The target was a Mov34/MPN/PAD-1 family protein from Gammaproteobacteria, possibly just one domain of it.

Target sequence: IGKHILLTMNRIWISEELVDTIITEIVSYAPLETGGAFFGYQAENNDIVITHLISSGPKAKHKKFSFEPDQEYQLSQMEIIYYENEGRLSYLGDWHSHPVSSP

Starting nanobody, numbered sequentially along the chain: QVQLQESGGGLVQAGDSLRLSCAASGRTFSIFAVGWFRQAPGKEREFVAGIEWIGGSTHYADFVKGRFTISRDNVKNTVYLQMNSLKPEDTAVYYCAAQVFRSSSYSESEFDYWGQGTQVTVSS

Backbone model:
């Protein structure tokens, strides 16, 4: 049998403080959607380490069934974090909430 | 913002291999994923393969799975498409494209920046 069980799982590391920030934002915007971007790095063992959250931004559009981030704001924040950390951090993805089920 | 340059295309014979490169420059810290698309004359551009910039998760169109391999070198900001067992129907212009900000799909409309394309011609 030519099977391989490759348990190469990317564990994701995020501090309790950052999780609390996300939860607080979800609660404060409910029933409207909100979101943000993850920034950080991949460790040598392939784990993902989230070191920064980038907020939705001042021009974000928060609606009951949609969310549009302020992309210019988010890009400017990514650039600042990138250079402050000597290019060792990058965009990891984003999150957004669905506090009310879509039709 | 993000600039992409493909290279490595050319004329090869059926059964040959070819490796395409896609070099990214500019605000590469914002890249979420890179994909390869191709367009044969008279046909619509179609997805070939994609890779997430971090984590390295790969996705392949059904028609090329098993013959092509996508990979990345984030130190060089370069994505590769290794194409093996080439067939005449693989003849097309190959484009790389970058997604800045996560998308739920590899559809063409979800890619923000595009390269100029590189011609791959496979003769029988």
């Amino acid at each position: 049998i030519g099977k391989h069980i490759l348990l190469t799982m990317n564990r994701i590391w995020i501090s309790e403080e950052l999780v609390d920030t996300i939860i607080t934002e979800i609660v404060s915007y409910a029933p409207l959607e909100t979101g943000g971007a993850f920034f950080g790095y991949q460790a040598e063992n392939n784990d993902i380490v989230i070191t920064h959250l980038i907020s939705s931004g001042p021009k974000a559009k928060h609606k009951k069934f949609s969310f549009e981030p302020d992309q210019e704001y988010q890009l400017s924040q990514m650039e600042i974090i990138y250079y402050e950390n000597e290019g060792r951090l990058s965009y990891l993805g984003d999150w957004h909430s669905h506090p009310v089920s879509s039709p | 913002q993000v600039q992409l340059q493909e290279s490595g295309g050319g004329l090869v014979q059926a059964g040959d291999s070819l490796r395409l490169s896609c070099a990214a420059s500019g605000r590469t810290f914002s890249i979420f994923a890179v994909g390869w698309f191709r367009q044969a004359p008279g046909k619509e551009r179609e997805f070939v393969a994609g890779i997430e910039w971090i984590g390295g998760s790969t996705h392949y169109a059904d028609f090329v799975k098993g013959r092509f391999t996508i990979s990345r070198d984030n130190v060089k900001n370069t994505v590769y498409l290794q194409m093996n067992s080439l067939k005449p129907e693989d003849t097309a212009v190959y484009y790389c494209a970058a997604q800045v900000f996560r998308s739920s799909s590899y559809s063409e409309s979800e890619f923000d920046y595009w390269g100029q394309g590189t011609q791959v011609t496979v003769s029988s």

All structures and binding changes here were predicted by computation, not measured.

The first mutant carried p.Ala33Pro, p.Glu52Thr and p.Arg102Pro. Of the old residues, only CDR3's Arg102 had a steady contact, a backbone hydrogen bond to target Tyr91. Predicted binding strength shrank sharply against the starting design, which remained the incumbent. No reliable pose emerged; proline restricts the backbone and lacks an amide hydrogen, which may have disturbed the loops.

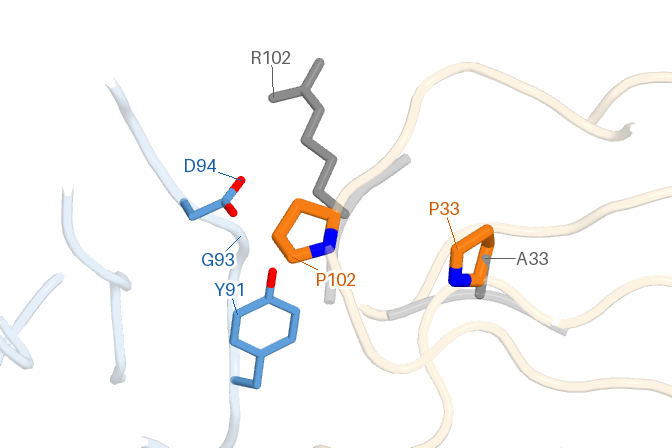
Swaps p.Arg102Pro and p.Ala33Pro with target Tyr91, Gly93 and Asp94 (old side chains gray, new orange, target blue). These views use one predicted model apiece and draw its polar contacts as dashes; only those that persist from model to model count as bonds in the text.

Next came p.Phe29Leu and p.Gly55Trp. CDR1's Phe29 had rested against target Met78, Glu79 and Tyr82, hydrogen-bonding backbone to backbone with Tyr91, while CDR2's Gly55 grazed target Gln42 and Ile48. The prediction flagged this pair as probably far looser than the incumbent. Its placement was uncertain, and either the lost ring or tryptophan's bulk could have been responsible.

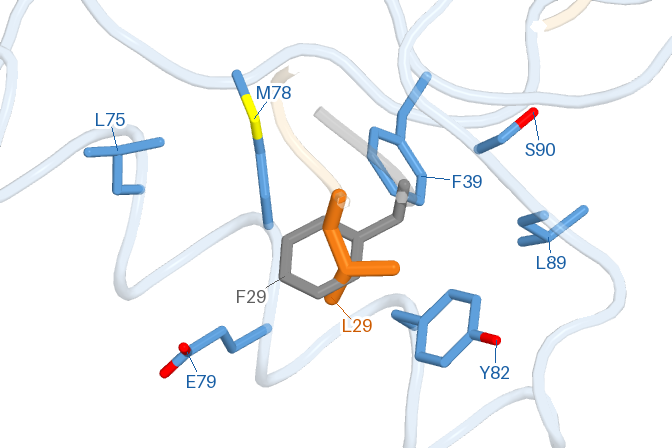
Swap p.Phe29Leu with target Met78, Glu79 and Tyr82.

Another mutant combined p.Ser30Ala, p.Ile54Val and p.Arg102Gly. Ser30 had brushed target Leu75, Met78 and Tyr91, Ile54 lay against target Leu92, and Arg102 made its backbone bond. In the model, the binder appeared much worse at binding, with no dependable pose. Glycine may have made CDR3 too flexible.

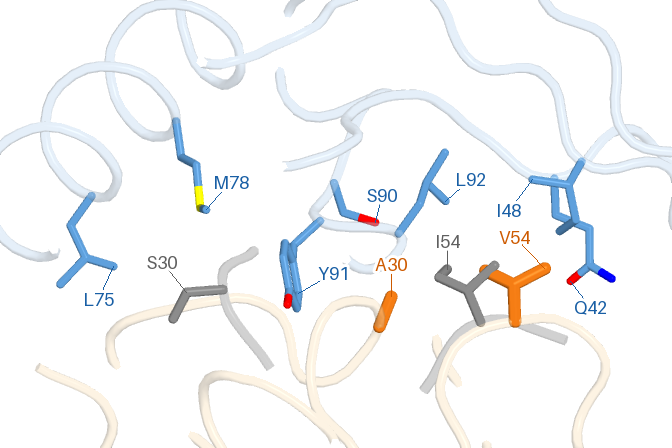
Swaps p.Ile54Val and p.Ser30Ala with target Met78, Tyr91 and Leu92.

Then came p.Ser30Tyr, p.Ile31Met and p.Phe101Tyr. Ser30 and Ile31 had skimmed target Tyr91, whereas CDR3's Phe101 nestled among target Gln71, Gln74, Leu75, Met78 and Tyr91. Computed binding strength fell steeply, and the pose was unresolved. An added hydroxyl might have fitted poorly in that enclosed site.

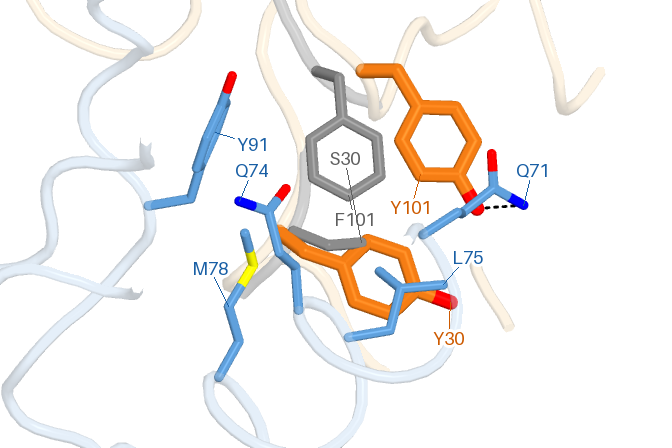
Swaps p.Phe101Tyr and p.Ser30Tyr with target Gln74, Leu75 and Met78.

The swaps p.Phe29Ile, p.Phe101Tyr and p.Arg102Asn altered both rings lying on the target's helix, plus a backbone link to its Tyr91. The modelled mutant was probably looser than the incumbent and could not be placed reliably. Branched isoleucine perhaps covered the helix less well than a flat ring.

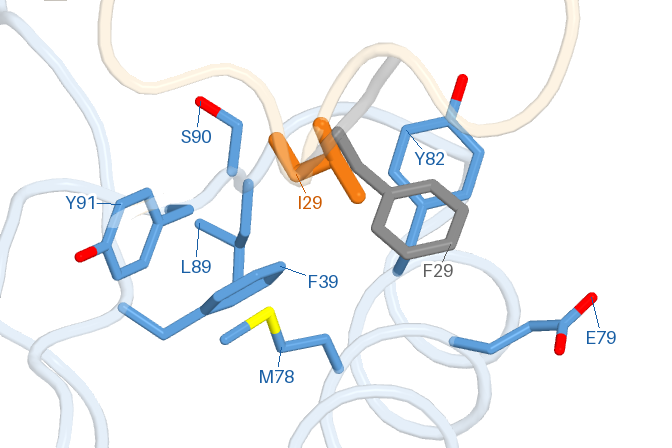
Swap p.Phe29Ile with target Met78, Glu79 and Tyr82.

In the mutant with p.Ser30Ala, p.Phe32Tyr and p.Arg102Gly, the newly varied position was CDR1's Phe32, which had lain along target strand residues Tyr91, Leu92 and Gly93. The model left this binder far worse at binding. Without a trustworthy pose, the contacts could not explain why.

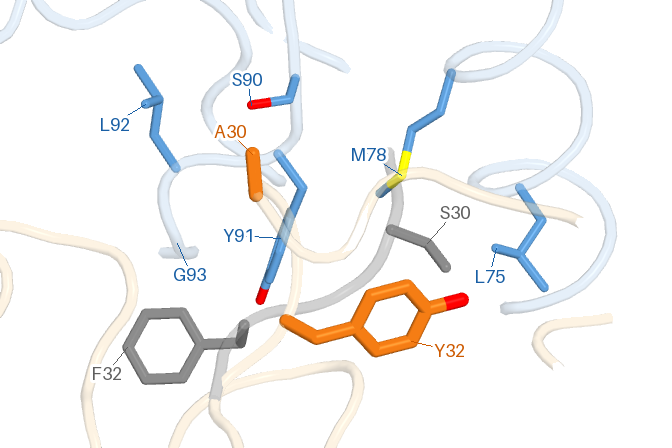
Swaps p.Phe32Tyr and p.Ser30Ala with target Tyr91, Leu92 and Gly93.

Next were p.Arg27Val, p.Phe32Ser and p.Arg102Lys. CDR1's Arg27 had formed a salt bridge with target Glu79, and the other two met the strand at target Tyr91. Predicted binding weakened greatly, with no settled pose. Serine was plausibly too small to cover the strand.

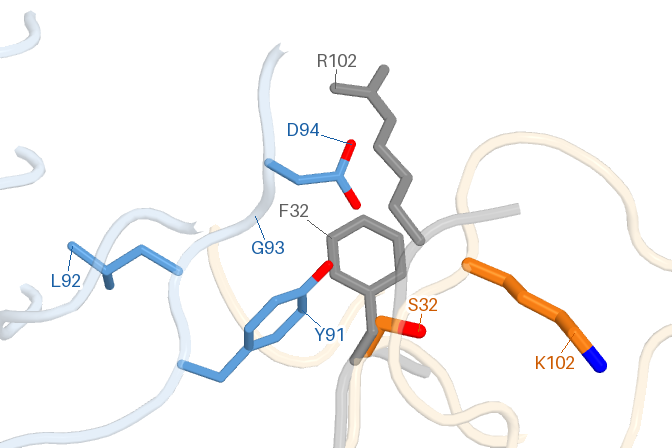
Swaps p.Phe32Ser and p.Arg102Lys with target Tyr91, Leu92 and Asp94.

The pair p.Ile31Glu and p.Phe101Trp changed a light contact with target Tyr91 and the ring between that residue and the helix. It was predicted to be looser than the incumbent. The pose was doubtful; tryptophan may have been oversized, or the new charge unwelcome.

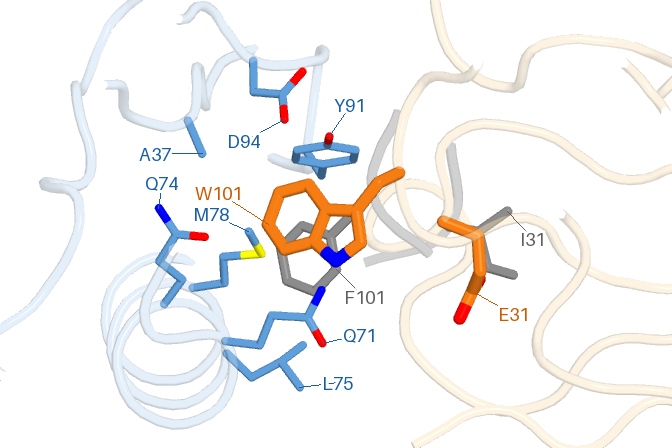
Swaps p.Phe101Trp and p.Ile31Glu with target Gln74, Met78 and Tyr91.

With p.Arg27Ile, p.Phe29Asn and p.Gly55Ala, the changes fell on the bridge to target Glu79, the ring beside target Met78 and the glycine near target Ile48. Modelled binding appeared much worse, and no convincing complex formed. Small, polar asparagine was probably a poor substitute for an aromatic face.

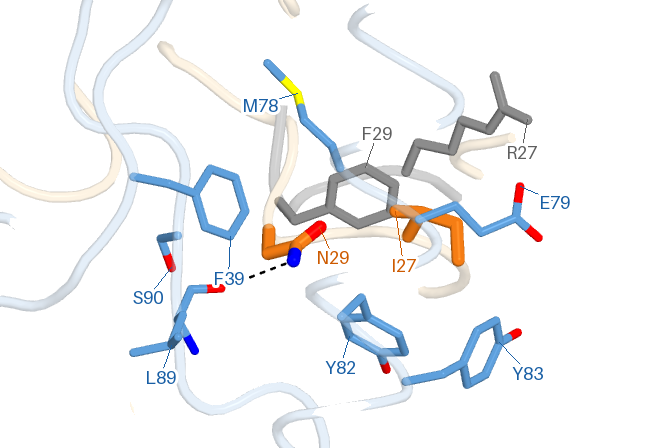
Swaps p.Phe29Asn and p.Arg27Ile with target Met78, Glu79 and Tyr82.

Then p.Ile31Leu and p.Gly55Val replaced residues that had lightly touched target Tyr91 and target Gln42 and Ile48, respectively. Predicted binding strength grew, making this the incumbent. Leu31 still only grazed Tyr91, while Val55 kept glycine's neighbours and also reached target Asn10. A modest hydrophobic group may have filled spare room there, though neither swap was tested alone.

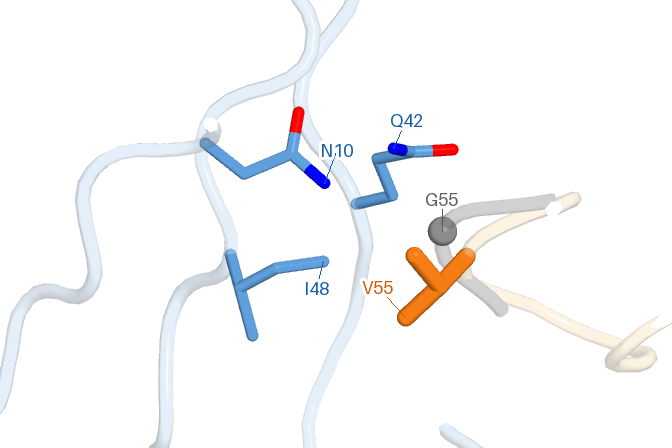
Swap p.Gly55Val with target Asn10, Gln42 and Ile48.

Onto that background went p.Ser30Ala and p.Phe32Tyr. Ser30 had still brushed target Leu75, Met78 and Tyr91, and Phe32 leaned on that same tyrosine. The computation flagged them as probably far looser than the incumbent. No credible pose showed why such small changes mattered here.

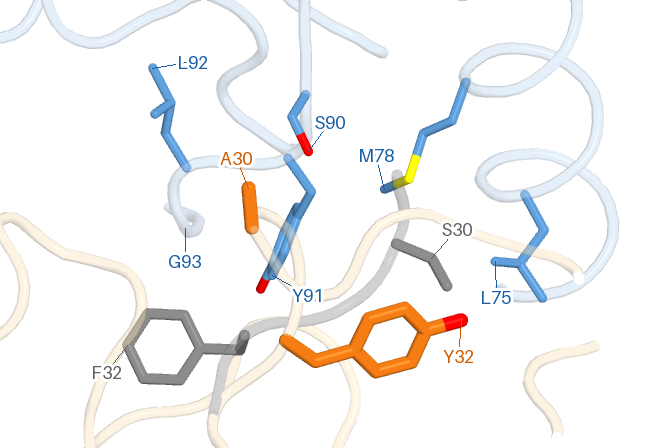
Swaps p.Ser30Ala and p.Phe32Tyr with target Met78, Tyr91 and Leu92.

The following mutant had p.Ser30Arg, p.Leu31Ile and p.Val100Leu. All three old residues had skirted target Tyr91, with Ser30 and CDR3's Val100 also near target Leu75. In the model, binding appeared far worse and the placement unreliable. Larger side chains at 30 and 100 may have crowded the helix.

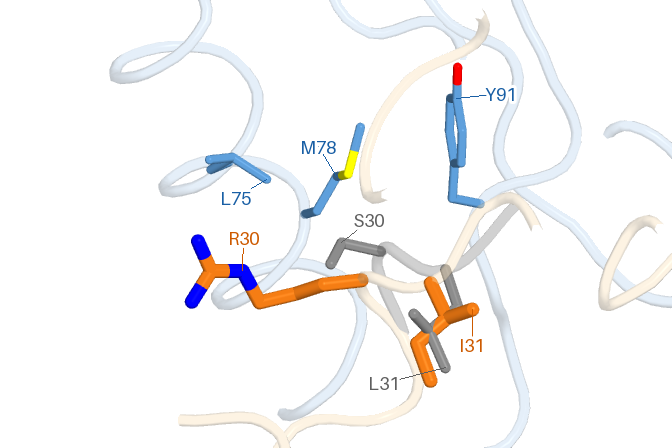
Swaps p.Ser30Arg and p.Leu31Ile with target Leu75, Met78 and Tyr91.

Next came p.Leu31Phe, p.Ile54Leu and p.Phe101Tyr. Leu31 had grazed target Tyr91, Ile54 sat against target Ser90 and Leu92, and Phe101 occupied its helix-side site. Expected binding strength dropped sharply, without a clear pose. Tyrosine at 101 again looked suspect, though it always came with other swaps.

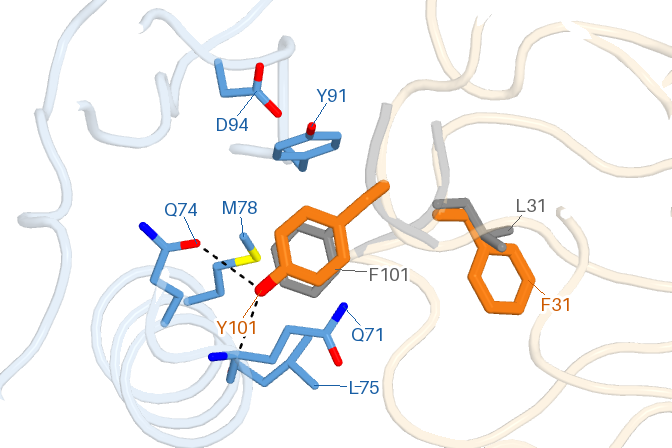
Swaps p.Phe101Tyr and p.Leu31Phe with target Gln74, Met78 and Tyr91.

The set p.Ser30Ala, p.Leu31Arg and p.Phe101Thr changed two glancing contacts and one extensive contact around target Tyr91. The prediction was much looser than the incumbent, and the pose remained uncertain. Threonine likely left much of the ring's space empty.

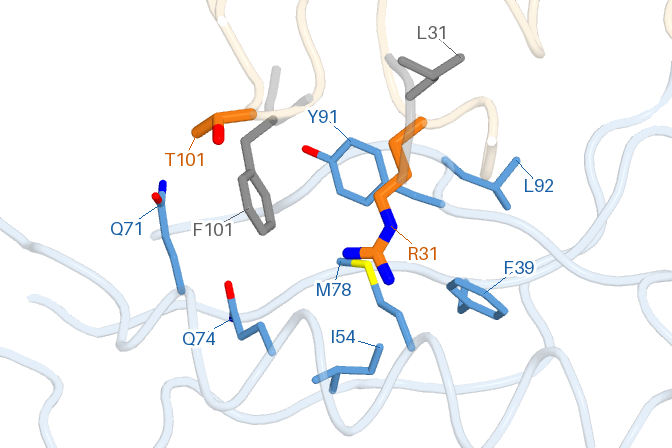
Swaps p.Phe101Thr and p.Leu31Arg with target Gln74, Met78 and Tyr91.

Then came p.Phe29Tyr, p.Leu31Ile and p.Arg102Glu. Phe29 had covered target Met78, Glu79 and Tyr82, with backbone bonds to target Ser90 and Tyr91. Leu31 brushed that tyrosine, and Arg102 bonded to it through its backbone. In the model, the binder appeared far better at binding, and it became the incumbent.

Tyr29 kept all of phenylalanine's contacts, and the restored Ile31 remained peripheral. Glu102 retained the backbone bond, settled against target Gly93 and hydrogen-bonded to the backbone of target Asp94. That extra hold on the strand may have outweighed both the like charge of Asp94 and the loss of Arg27's salt bridge, although no swap was isolated.

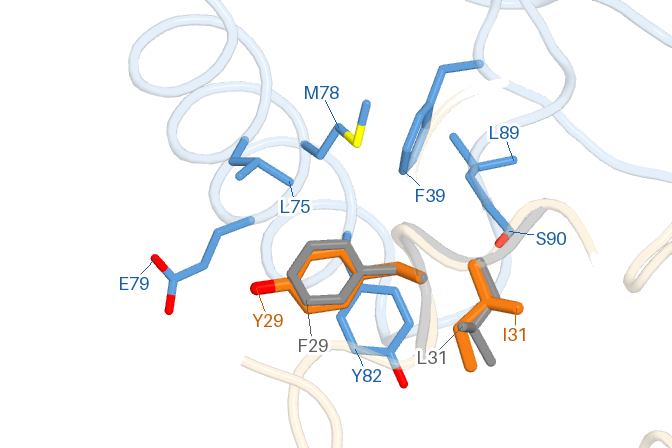
Swaps p.Phe29Tyr and p.Leu31Ile with target Met78, Glu79 and Tyr82.

That design received p.Ser30Ala, p.Phe32Tyr and p.Glu52Arg. Ser30 had skimmed target Leu75, Met78 and Tyr91, Phe32 lay over target Tyr91, Leu92 and Gly93, and CDR2's Glu52 had no steady partner. Predicted binding strength grew, and all three were kept.

Ala30 made the same light contacts, Tyr32 rested on Tyr91 and Gly93, and Tyr29 lost its bond to target Ser90. Arg52 donated a hydrogen bond to the backbone of target Leu92, a job suited to its long side chain. Since the swaps at 30 and 32 had fared badly earlier, Arg52 or the changed background probably made the difference.

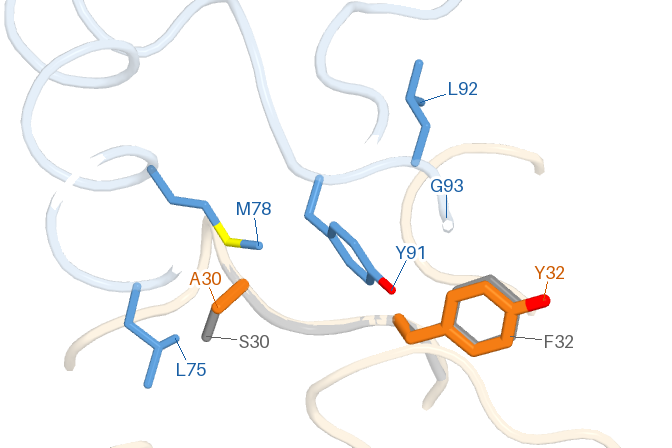
Swaps p.Phe32Tyr and p.Ser30Ala with target Tyr91, Leu92 and Gly93.

This was the best design overall, with a confidently modelled interface and far better predicted binding than the start. It carried p.Phe29Tyr, p.Ser30Ala, p.Phe32Tyr, p.Glu52Arg, p.Gly55Val and p.Arg102Glu.

Final sequence: QVQLQESGGGLVQAGDSLRLSCAASGRTYAIYAVGWFRQAPGKEREFVAGIRWIVGSTHYADFVKGRFTISRDNVKNTVYLQMNSLKPEDTAVYYCAAQVFESSSYSESEFDYWGQGTQVTVSS

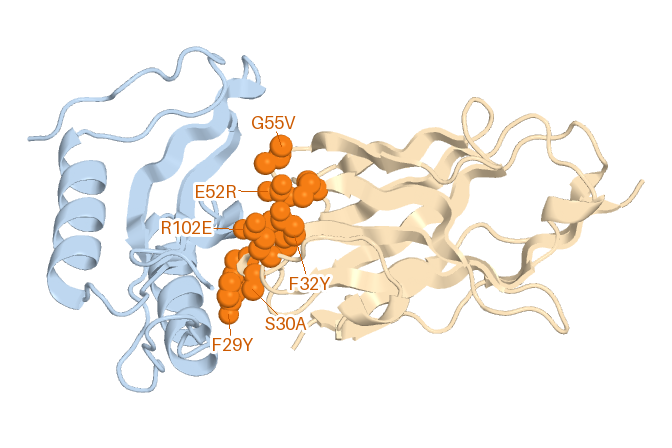
The final complex, target pale blue and binder pale orange, with changed side chains as orange spheres.

For this target, the predictions favored aromatic cover on the helix and hydrogen bonds along the neighbouring strand. That meant an aromatic ring at binder position 29 against target Met78, Glu79 and Tyr82, phenylalanine at 101 between the helix and target Tyr91, and another ring at 32 over the strand. Binder residues 29 and 102 held Tyr91 through their backbones, while Arg52 and Glu102 bonded to the target backbone at Leu92 and Asp94. At the edge, the favored design had hydrophobic Ile54 on target Ser90 and Leu92 and Val55 on target Ile48, with the Val55 backbone and framework Arg72 bonding to target Gln42. The salt bridge to target Glu79 looked dispensable.

The predictions argued against non-aromatic residues at 29 or 32, bulk at 30, proline or glycine at 102, and every replacement tried for Phe101. Because swaps always came in groups, each of those warnings remained an inference.